Target: RNA polymerase sigma-70 factor from Bacteroidota. Every structure and every effect on binding described here was computed, and none has been measured.

Target sequence: MQAEQTLLRQLRNADPTAFRRVYDRYVQRIYYFTTSFLKSPELAQQIVRDVFTTLWERRSTLDEDIPLNGYLFTMTYGLVIAAFRERHSQCQPQEILQRLTTQSGTDTEEQVLYQELELLYQQAVAQLPPRRREIYLLSRHEGYTSQQIADRMNLSTRTIEDHLMQAYDTLGAYFQRHTY

Starting binder sequence: MSEENYSVDEIIDEIEKIVSNLDDELAEFYKKGFKLLRPVLAGKPDDEKLKKDLEEVIKLFRYLKENSKKYTSKQKKLIFIRLMGMLIYTYFR

Co-folded model of the target and the binder:
Amino acid sequence: MQAEQTLLRQLRNADPTAFRRVYDRYVQRIYYFTTSFLKSPELAQQIVRDVFTTLWERRSTLDEDIPLNGYLFTMTYGLVIAAFRERHSQCQPQEILQRLTTQSGTDTEEQVLYQELELLYQQAVAQLPPRRREIYLLSRHEGYTSQQIADRMNLSTRTIEDHLMQAYDTLGAYFQRHTY
Amino acid sequence: MSEENYSVDEIIDEIEKIVSNLDDELAEFYKKGFKLLRPVLAGKPDDEKLKKDLEEVIKLFRYLKENSKKYTSKQKKLIFIRLMGMLIYTYFR
Repeated sequence: MQAEQTLLRQLRNADPTAFRRVYDRYVQRIYYFTTSFLKSPELAQQIVRDVFTTLWERRSTLDEDIPLNGYLFTMTYGLVIAAFRERHSQCQPQEILQRLTTQSGTDTEEQVLYQELELLYQQAVAQLPPRRREIYLLSRHEGYTSQQIADRMNLSTRTIEDHLMQAYDTLGAYFQRHTY
Repeated sequence: MSEENYSVDEIIDEIEKIVSNLDDELAEFYKKGFKLLRPVLAGKPDDEKLKKDLEEVIKLFRYLKENSKKYTSKQKKLIFIRLMGMLIYTYFR
């Protein structure tokens, strides 16, 4: 959205009015998502603080082409999941599933997060060299075995498996760089 | 020891096996989810904390499969998204 790109550009340039507009747009949504998941107002306030402190500290590296809601909720989701795991290691499966199905006033945020993960995946696959990308797509999207790919491309199965291992390393590194 | 790396991949295989028959309406959704999940986690073969978390995820999906009628397709979808997100953001941020 052009208005959002302008806001991100202003924020990247340290415009405090732009920061305030982003804060006002998202603070309640982040807070309610966090409380619906963690059931702790204190943790929710801390996570809100951490999200916006991180946004301000990393403002110079913002990519104006990445949707702001995806950026903020990817960061929020990571913090919320970490806090959840620290506090629920002894819960029974039914209790955990209850928390995982708790509806929030931000149901669309989960769909946005899923879409952002899919976009990040497509970007990561695009980082693969062309031959490695083809091997990866045949294996993981089309379901070919390493032998079938080897036959198709006139390569050894060891070469195919080496390409797949390096593809996994590249995808993993890309996710690590681009998630909170 | 021969299966320690395999333990992550084998655990992911078991999870995919459980969810593939969990809900016919979600079969394609789960396939897309595992296309995303598997390569991200495959880079962490010897992380004992990851293995324990994956084993807990297996327990959750086995419980969900055994109690599938208690949950809607929307709830099963949300459970998967949130568990997948938990693993990805815990281990690759």

### Mutant 1: I79T

The mutation I79T was made in the working design, at this point the starting sequence. Once the I79T variant was adopted, the binder was predicted to hold the target more loosely, so the working design stayed as it was. I79 sits on the binder's helix 4, where it packed against the target's L97, L100 and T101. The model settled on no reliable pose for the mutant. Threonine is smaller and more polar than isoleucine, which probably suited this greasy patch less well.

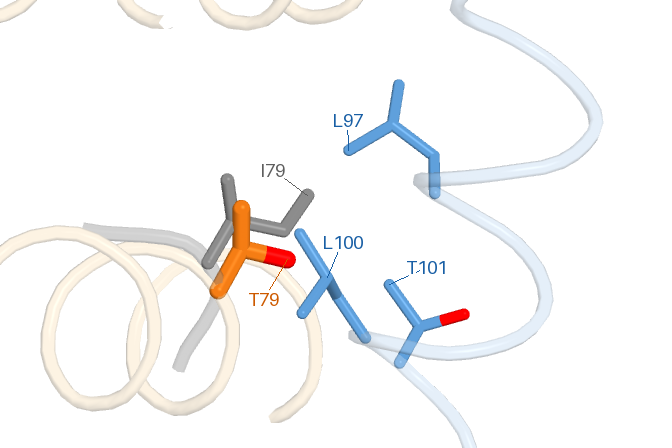
I79T on the binder (old side chain gray, new one orange) beside the target's L97, L100 and T101 (blue). Each close-up shows one of several predicted models, with close polar atoms joined by dashes; the text counts only contacts that most of the models share.

### Mutant 2: K74R, R82G, R93N

This mutant combined K74R and R82G on helix 4 with R93N in the C-terminal loop. Once they were made, the predicted interaction with the target was badly undermined, and the working design was kept. R82 had much to lose: it packed on the target's F37, L100 and E110, formed a salt bridge with E110, and its side chain hydrogen-bonded to the backbone of L100 and T102. K74 made only slight contact with Q103 and D107, while R93 packed on Y180. No dependable pose emerged. Glycine has no side chain to replace any of R82's contacts, a likely part of the loss, though the three mutations were not separated.

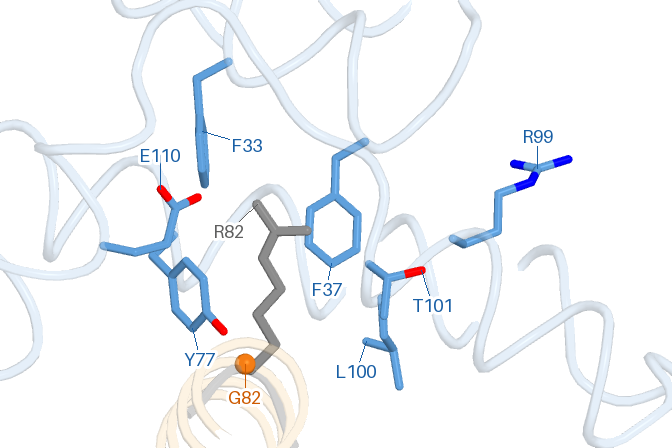
R82G, laid onto the working design's pose, near the target's F37, L100 and E110.

### Mutant 3: I79T, R93A

Here I79T returned, joined by R93A. After both mutations, the binder was predicted to hold on to the target far more loosely than the working design did, which remained in place. I79 still faced L97, L100 and T101 of the target, and R93 still packed on Y180. The pose was again unreliable. I79T alone had given a smaller predicted loss, so R93A seemed to add to the damage in this background, perhaps because alanine is too short to replace arginine's packing.

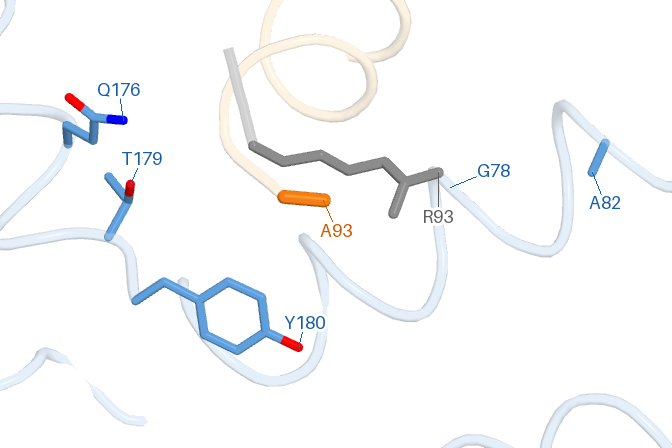
R93A in the binder's C-terminal loop, with the target's Q176, T179 and Y180.

### Mutant 4: L36K, R38E, R82G

L36K and R38E changed helix 2, and R82G changed helix 4. Once this variant was adopted, the binder was predicted to bind the target far more loosely, and the working design stood. L36 had packed on the target's L117, Y121 and F175. R38 lay against R140, a neighbor of like charge, and R82 held E110 as before. The model gave no trustworthy pose. Putting a charged lysine among L36's largely nonpolar neighbors probably hurt, as did removing the side chain at 82, but the shares cannot be divided. R38E would have replaced a like-charge pairing with an opposite one, and that did not rescue the mutant.

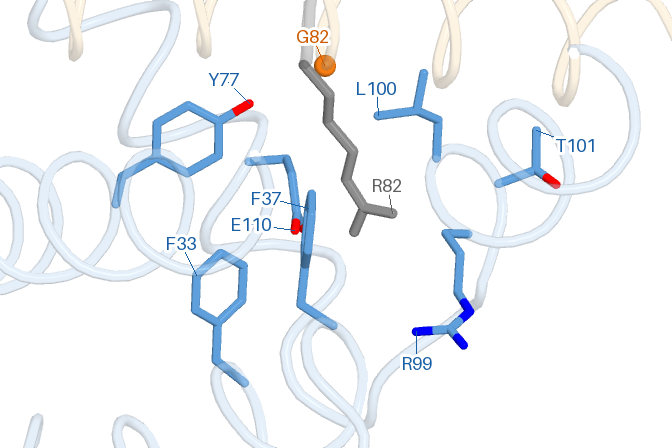
R82G, laid onto the working design's pose, facing the target's F37, Y77, L100 and E110.

### Mutant 5: K32Y, K49N, Y89D

K32Y fell on helix 2, K49N on helix 3 and Y89D on helix 4. Once they were made, the interaction with the target was predicted to be severely undermined, so nothing was carried forward. K32 only grazed the target's Y114, and K49 sat near R85, a like charge. Y89 was the more engaged residue, packing on T74, Y77 and G78. No firm pose was found. Aspartate is small and charged and offers no aromatic surface to Y77, so Y89D may have cost the most, though the contacts cannot prove it.

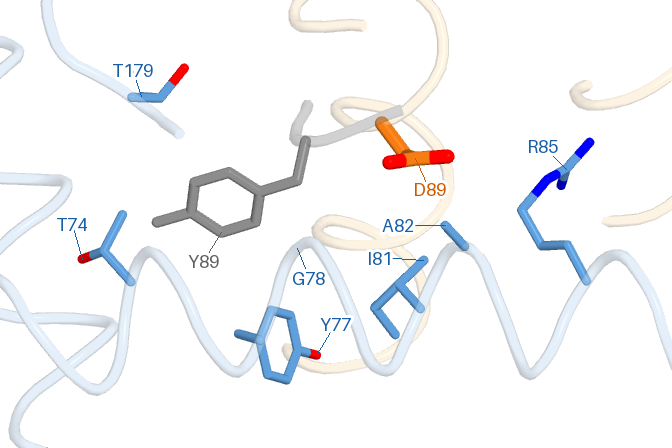
Y89D, laid onto the working design's pose, with the target's T74, Y77 and G78.

### Mutant 6: R82K

R82K was a single mutation on helix 4, exchanging one positive side chain for another. After R82K, the binder was predicted to hold on to the target far more tightly than the previous working design did, and K82 was carried forward. The lysine kept the packing on the target's F37, L100 and E110, the salt bridge with E110 and the hydrogen bonds to the backbone of L100 and T102. It added one to the backbone of S36. Elsewhere, binder R38 no longer sat close to R140's like charge, and Y89 gained a hydrogen bond to the backbone of T74. Such modest changes do not fully explain so large a predicted gain.

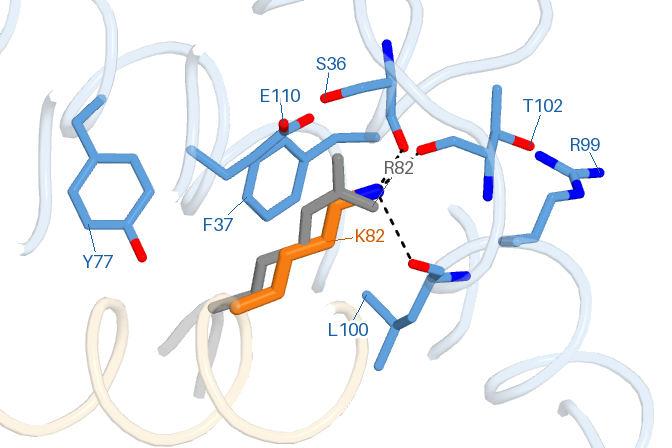
R82K near the target's S36, F37, L100, T102 and E110.

### Mutant 7: D53W, I81F, F92N

This mutant carried D53W on helix 3, I81F on helix 4 and F92N in the C-terminal loop. Once the variant was adopted, the binder was expected to bind the target more loosely, and the working design, with K82, stayed. D53 had formed a salt bridge with the target's R85; W53 packed on R85 and on the target's I81 instead. F81 kept the contacts of the isoleucine it replaced, with E110, Q111 and Y114. N92 exchanged packing on Y121, L171 and F175 for a hydrogen bond to T179. Losing the charge pairing at R85 is one plausible cause, but the three mutations were tested together.

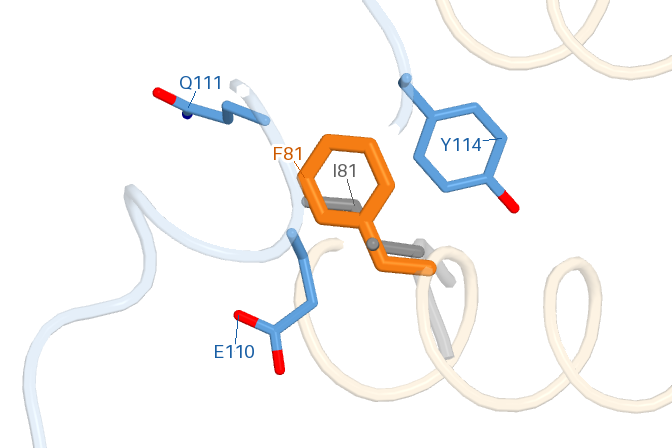
I81F on the binder, with the target's E110, Q111 and Y114.

### Mutant 8: L83W

L83W was tried alone on helix 4. Once it was made, the interaction with the target was predicted to be greatly undermined, and the working design was retained. L83 packed on the target's L100. The tryptophan variant had no well-defined pose, so its own contacts cannot be described. Since both side chains are largely nonpolar, the bulk of tryptophan is the likelier problem.

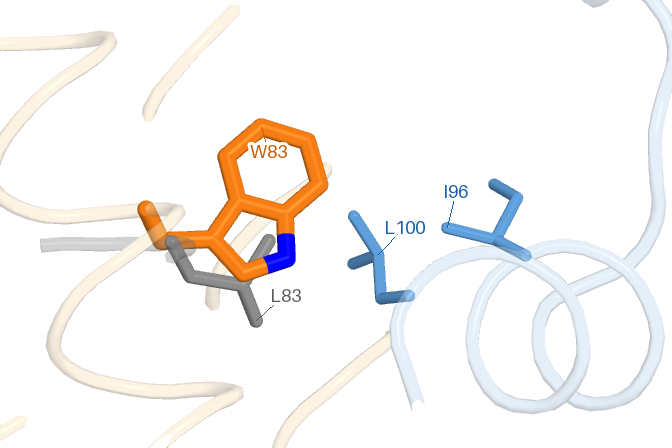
L83W beside the target's I96 and L100.

### Mutant 9: G43A, E56L, G85N

G43A lay in a loop, E56L on helix 3 and G85N on helix 4. After these mutations, the binder was predicted to hold on to the target more tightly than the previous working design did, and all three were carried forward. Position 43 made no lasting contact before or after. E56 had also touched nothing steadily, whereas L56 packed on the target's F84. G85 had brushed Y77; N85 hydrogen-bonded to Y77 and E110, including E110's backbone, and packed on Y77 and Y114. The whole pose shifted, so the gain cannot be pinned to one mutation, but new nonpolar and polar contacts probably both helped.

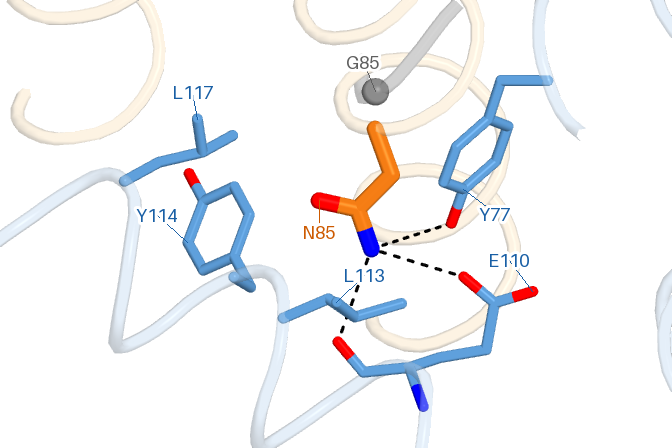
G85N on the binder, with the target's Y77, E110 and Y114.

### Mutant 10: L56K, K82Y, Y89W

L56K changed helix 3, while K82Y and Y89W changed helix 4. Once the variant was adopted, the binder was predicted to bind the target far more loosely, and the working design was unchanged. L56 packed on the target's F84. K82 packed on F37, L100 and E110 and hydrogen-bonded to the backbone of L100. In the shifted pose, Y89 packed on Y77, L113 and L117, and its side chain hydrogen-bonded to L113's backbone. No pose could be relied on. Tyrosine lacks the positive charge that lysine offers E110, a probable contributor among three untested separately.

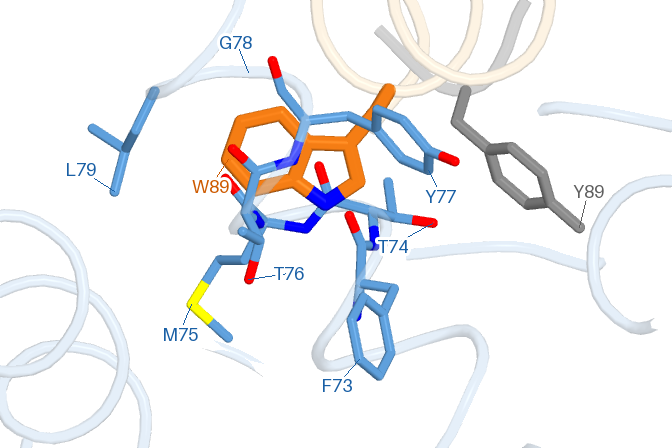
Y89W, laid onto the working design's pose, near the target's T74, Y77 and G78.

### Mutant 11: K35R, L60W

K35R was on helix 2 and L60W on helix 3. Once both were made, the predicted interaction with the target was heavily undermined, and neither was kept. R35 retained the packing on the target's H141 and added a hydrogen bond to its backbone. L60 had packed on P93, I96 and L97, but W60 kept only L97. Nearby, binder L56 lost F84 and binder Y63 lost P93. The larger tryptophan probably fitted this patch poorly, although K35R was not tested alone.

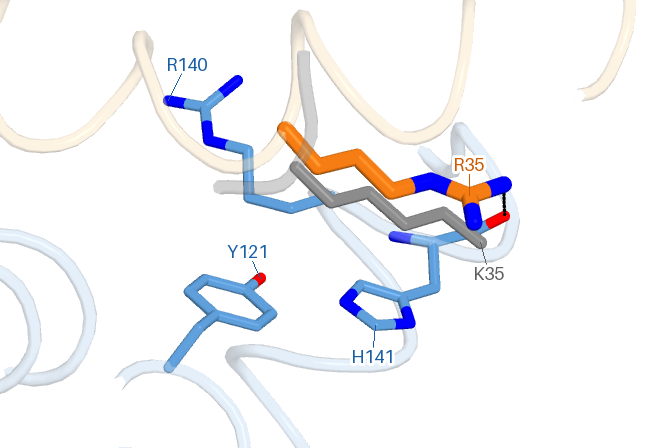
K35R with the target's Y121, R140 and H141.

### Mutant 12: K35N, F92N

K35N changed helix 2 and F92N the C-terminal loop. After both, the binder was predicted to hold on to the target more tightly than the previous working design did, and both were carried forward. K35 had packed on the target's H141; N35 hydrogen-bonded to it and packed on Y121. F92 had packed on L117, L120, F175 and T179. N92 kept only F175 of these, but its side chain hydrogen-bonded to the backbone of F175 and Q176. Binder K31 also picked up H141. Asparagine's polar side chain may suit both sites, though the pair was never split.

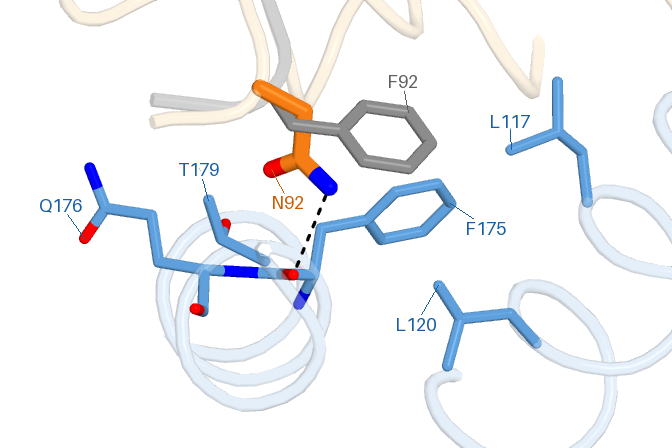
F92N with the target's L117, F175, Q176 and T179.

### Mutant 13: R93A

R93A was tested alone in the C-terminal loop. Once the variant was adopted, the binder was predicted to bind the target about as before, so the working design was left alone. R93's one listed contact was a hydrogen bond from its backbone to the target's Q176. A93 made no steady contact, and N35 lost its hydrogen bond to H141, while M84 gained packing on Y114. With no side-chain contact to lose at 93, a small effect is reasonable.

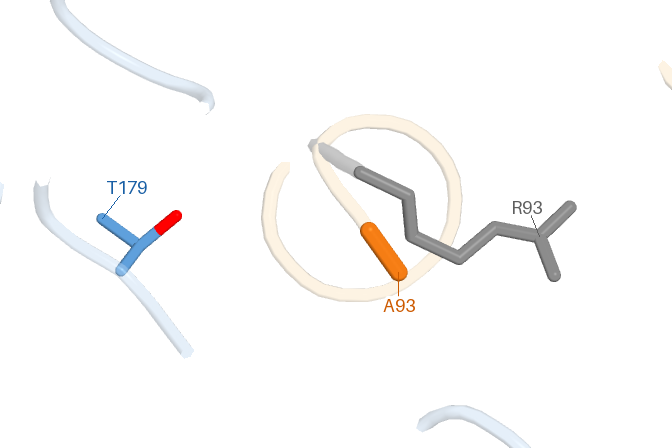
R93A near the target's T179.

### Mutant 14: P39T, Y89F

P39T fell on helix 2 and Y89F on helix 4. Once they were made, the interaction with the target was predicted to be undermined, and the working design remained. P39 had packed on the target's Y168 and L171; T39 kept L171 and exchanged Y168 for Y121 and F175. F89 kept Y77, L113 and L117 and added T74, but lost the hydrogen bond to L113's backbone. Phenylalanine lacks tyrosine's hydroxyl, so that lost bond may explain part of the decline. N35 also left Y121 and H141 for R140.

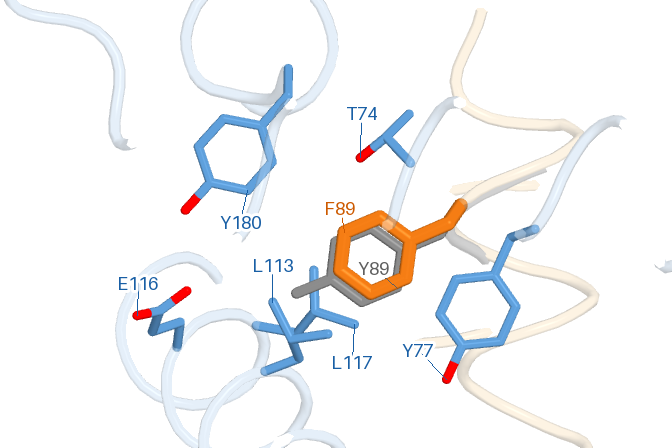
Y89F with the target's T74, Y77, L113 and L117.

### Mutant 15: F29L, K74D, K82E

F29L was on helix 2, with K74D and K82E on helix 4. After these mutations, the binder was predicted to hold on to the target far more loosely than the working design did, which was kept. F29 packed on the target's Y114, and K74 lightly touched Q103. K82 packed on F37, L100 and E110. The mutant's pose was too uncertain to read. Glutamate would bring a negative charge toward E110, so repulsion there is a likely factor, without excluding the other two mutations.

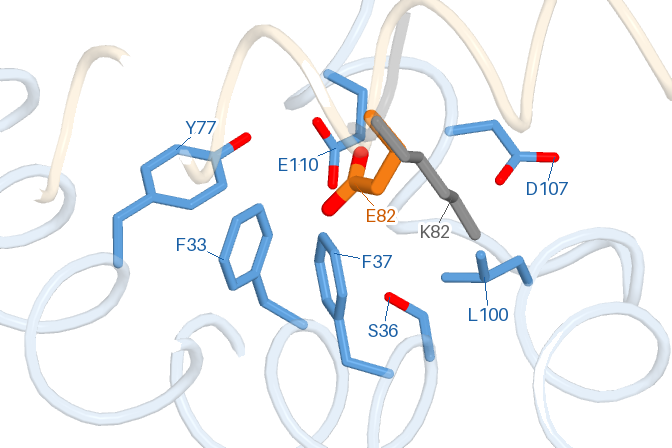
K82E, laid onto the working design's pose, near the target's F37, L100 and E110.

### Mutant 16: P39T, L83A, R93F

P39T returned on helix 2, with L83A on helix 4 and R93F in the C-terminal loop. Once the variant was adopted, the binder was predicted to bind the target far more loosely, and the working design stood. T39 packed on the target's Y121, L171 and F175 and hydrogen-bonded to Y136. A83 lost L83's packing on L100, and F93 found no steady contact. Alanine's small size probably left the L100 contact unfilled, though the mutations were not isolated.

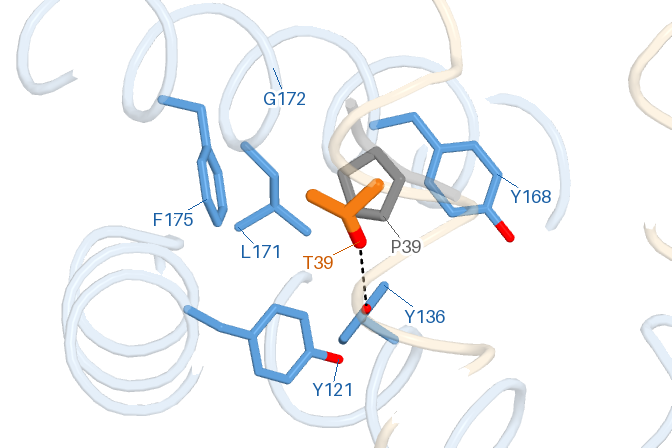
P39T with the target's Y121, Y136, Y168, L171 and F175.

### The final design

The best design overall was the one reached with K35N and F92N in mutant 12. It also carries G43A, E56L, R82K and G85N, and was predicted to bind far more tightly than the starting design.

Final binder sequence: MSEENYSVDEIIDEIEKIVSNLDDELAEFYKKGFNLLRPVLAAKPDDEKLKKDLELVIKLFRYLKENSKKYTSKQKKLIFIKLMNMLIYTYNR

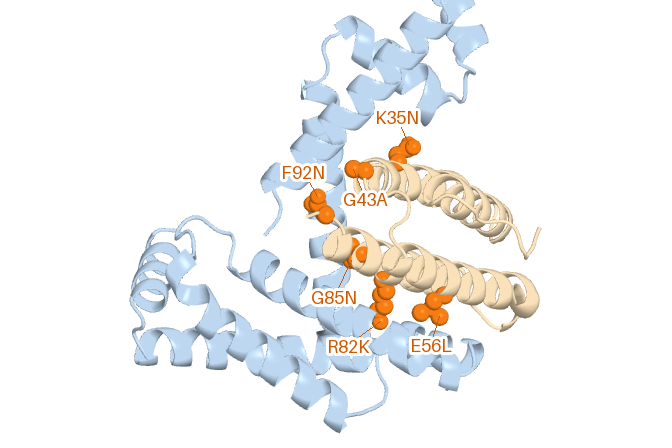
The whole final complex, with the target pale blue, the binder pale orange and the side chains that differ from the start as orange spheres.

### What this target wants from a binder

The predictions favored a nonpolar core in which binder I79, L83, L60, Y63 and L64 meet the target's L97 and its neighbors, including L100. Medium-sized side chains did best: I79T and L83W each lost ground alone, while L60W and L83A appeared only in losing combinations. Leucine at 56, facing F84, came in with a gain.

Position 82 favored lysine beside E110. It was predicted to be far better than arginine, and glycine, tyrosine and glutamate all appeared in mutants that fared far worse. Asparagine at 85 added polar contacts with Y77 and E110. Tyrosine at 89 is worth keeping, since aspartate, tryptophan and phenylalanine all came with losses, though never alone.

On helix 2, the predictions favored asparagine at 35, near H141, and leucine at 36; proline at 39 also looks safer than threonine. D53 is best left to pair with R85. Asparagine at 92 is less certain, having appeared in one losing and one winning combination. Position 93 tolerated alanine in the final design, but not clearly in the starting one.

The main things to avoid are oversized aromatics in the L97 and L100 patch, a negative charge facing E110, and charged side chains among the nonpolar contacts of helix 2. That last caution rests on L36K, which was tested only alongside other mutations.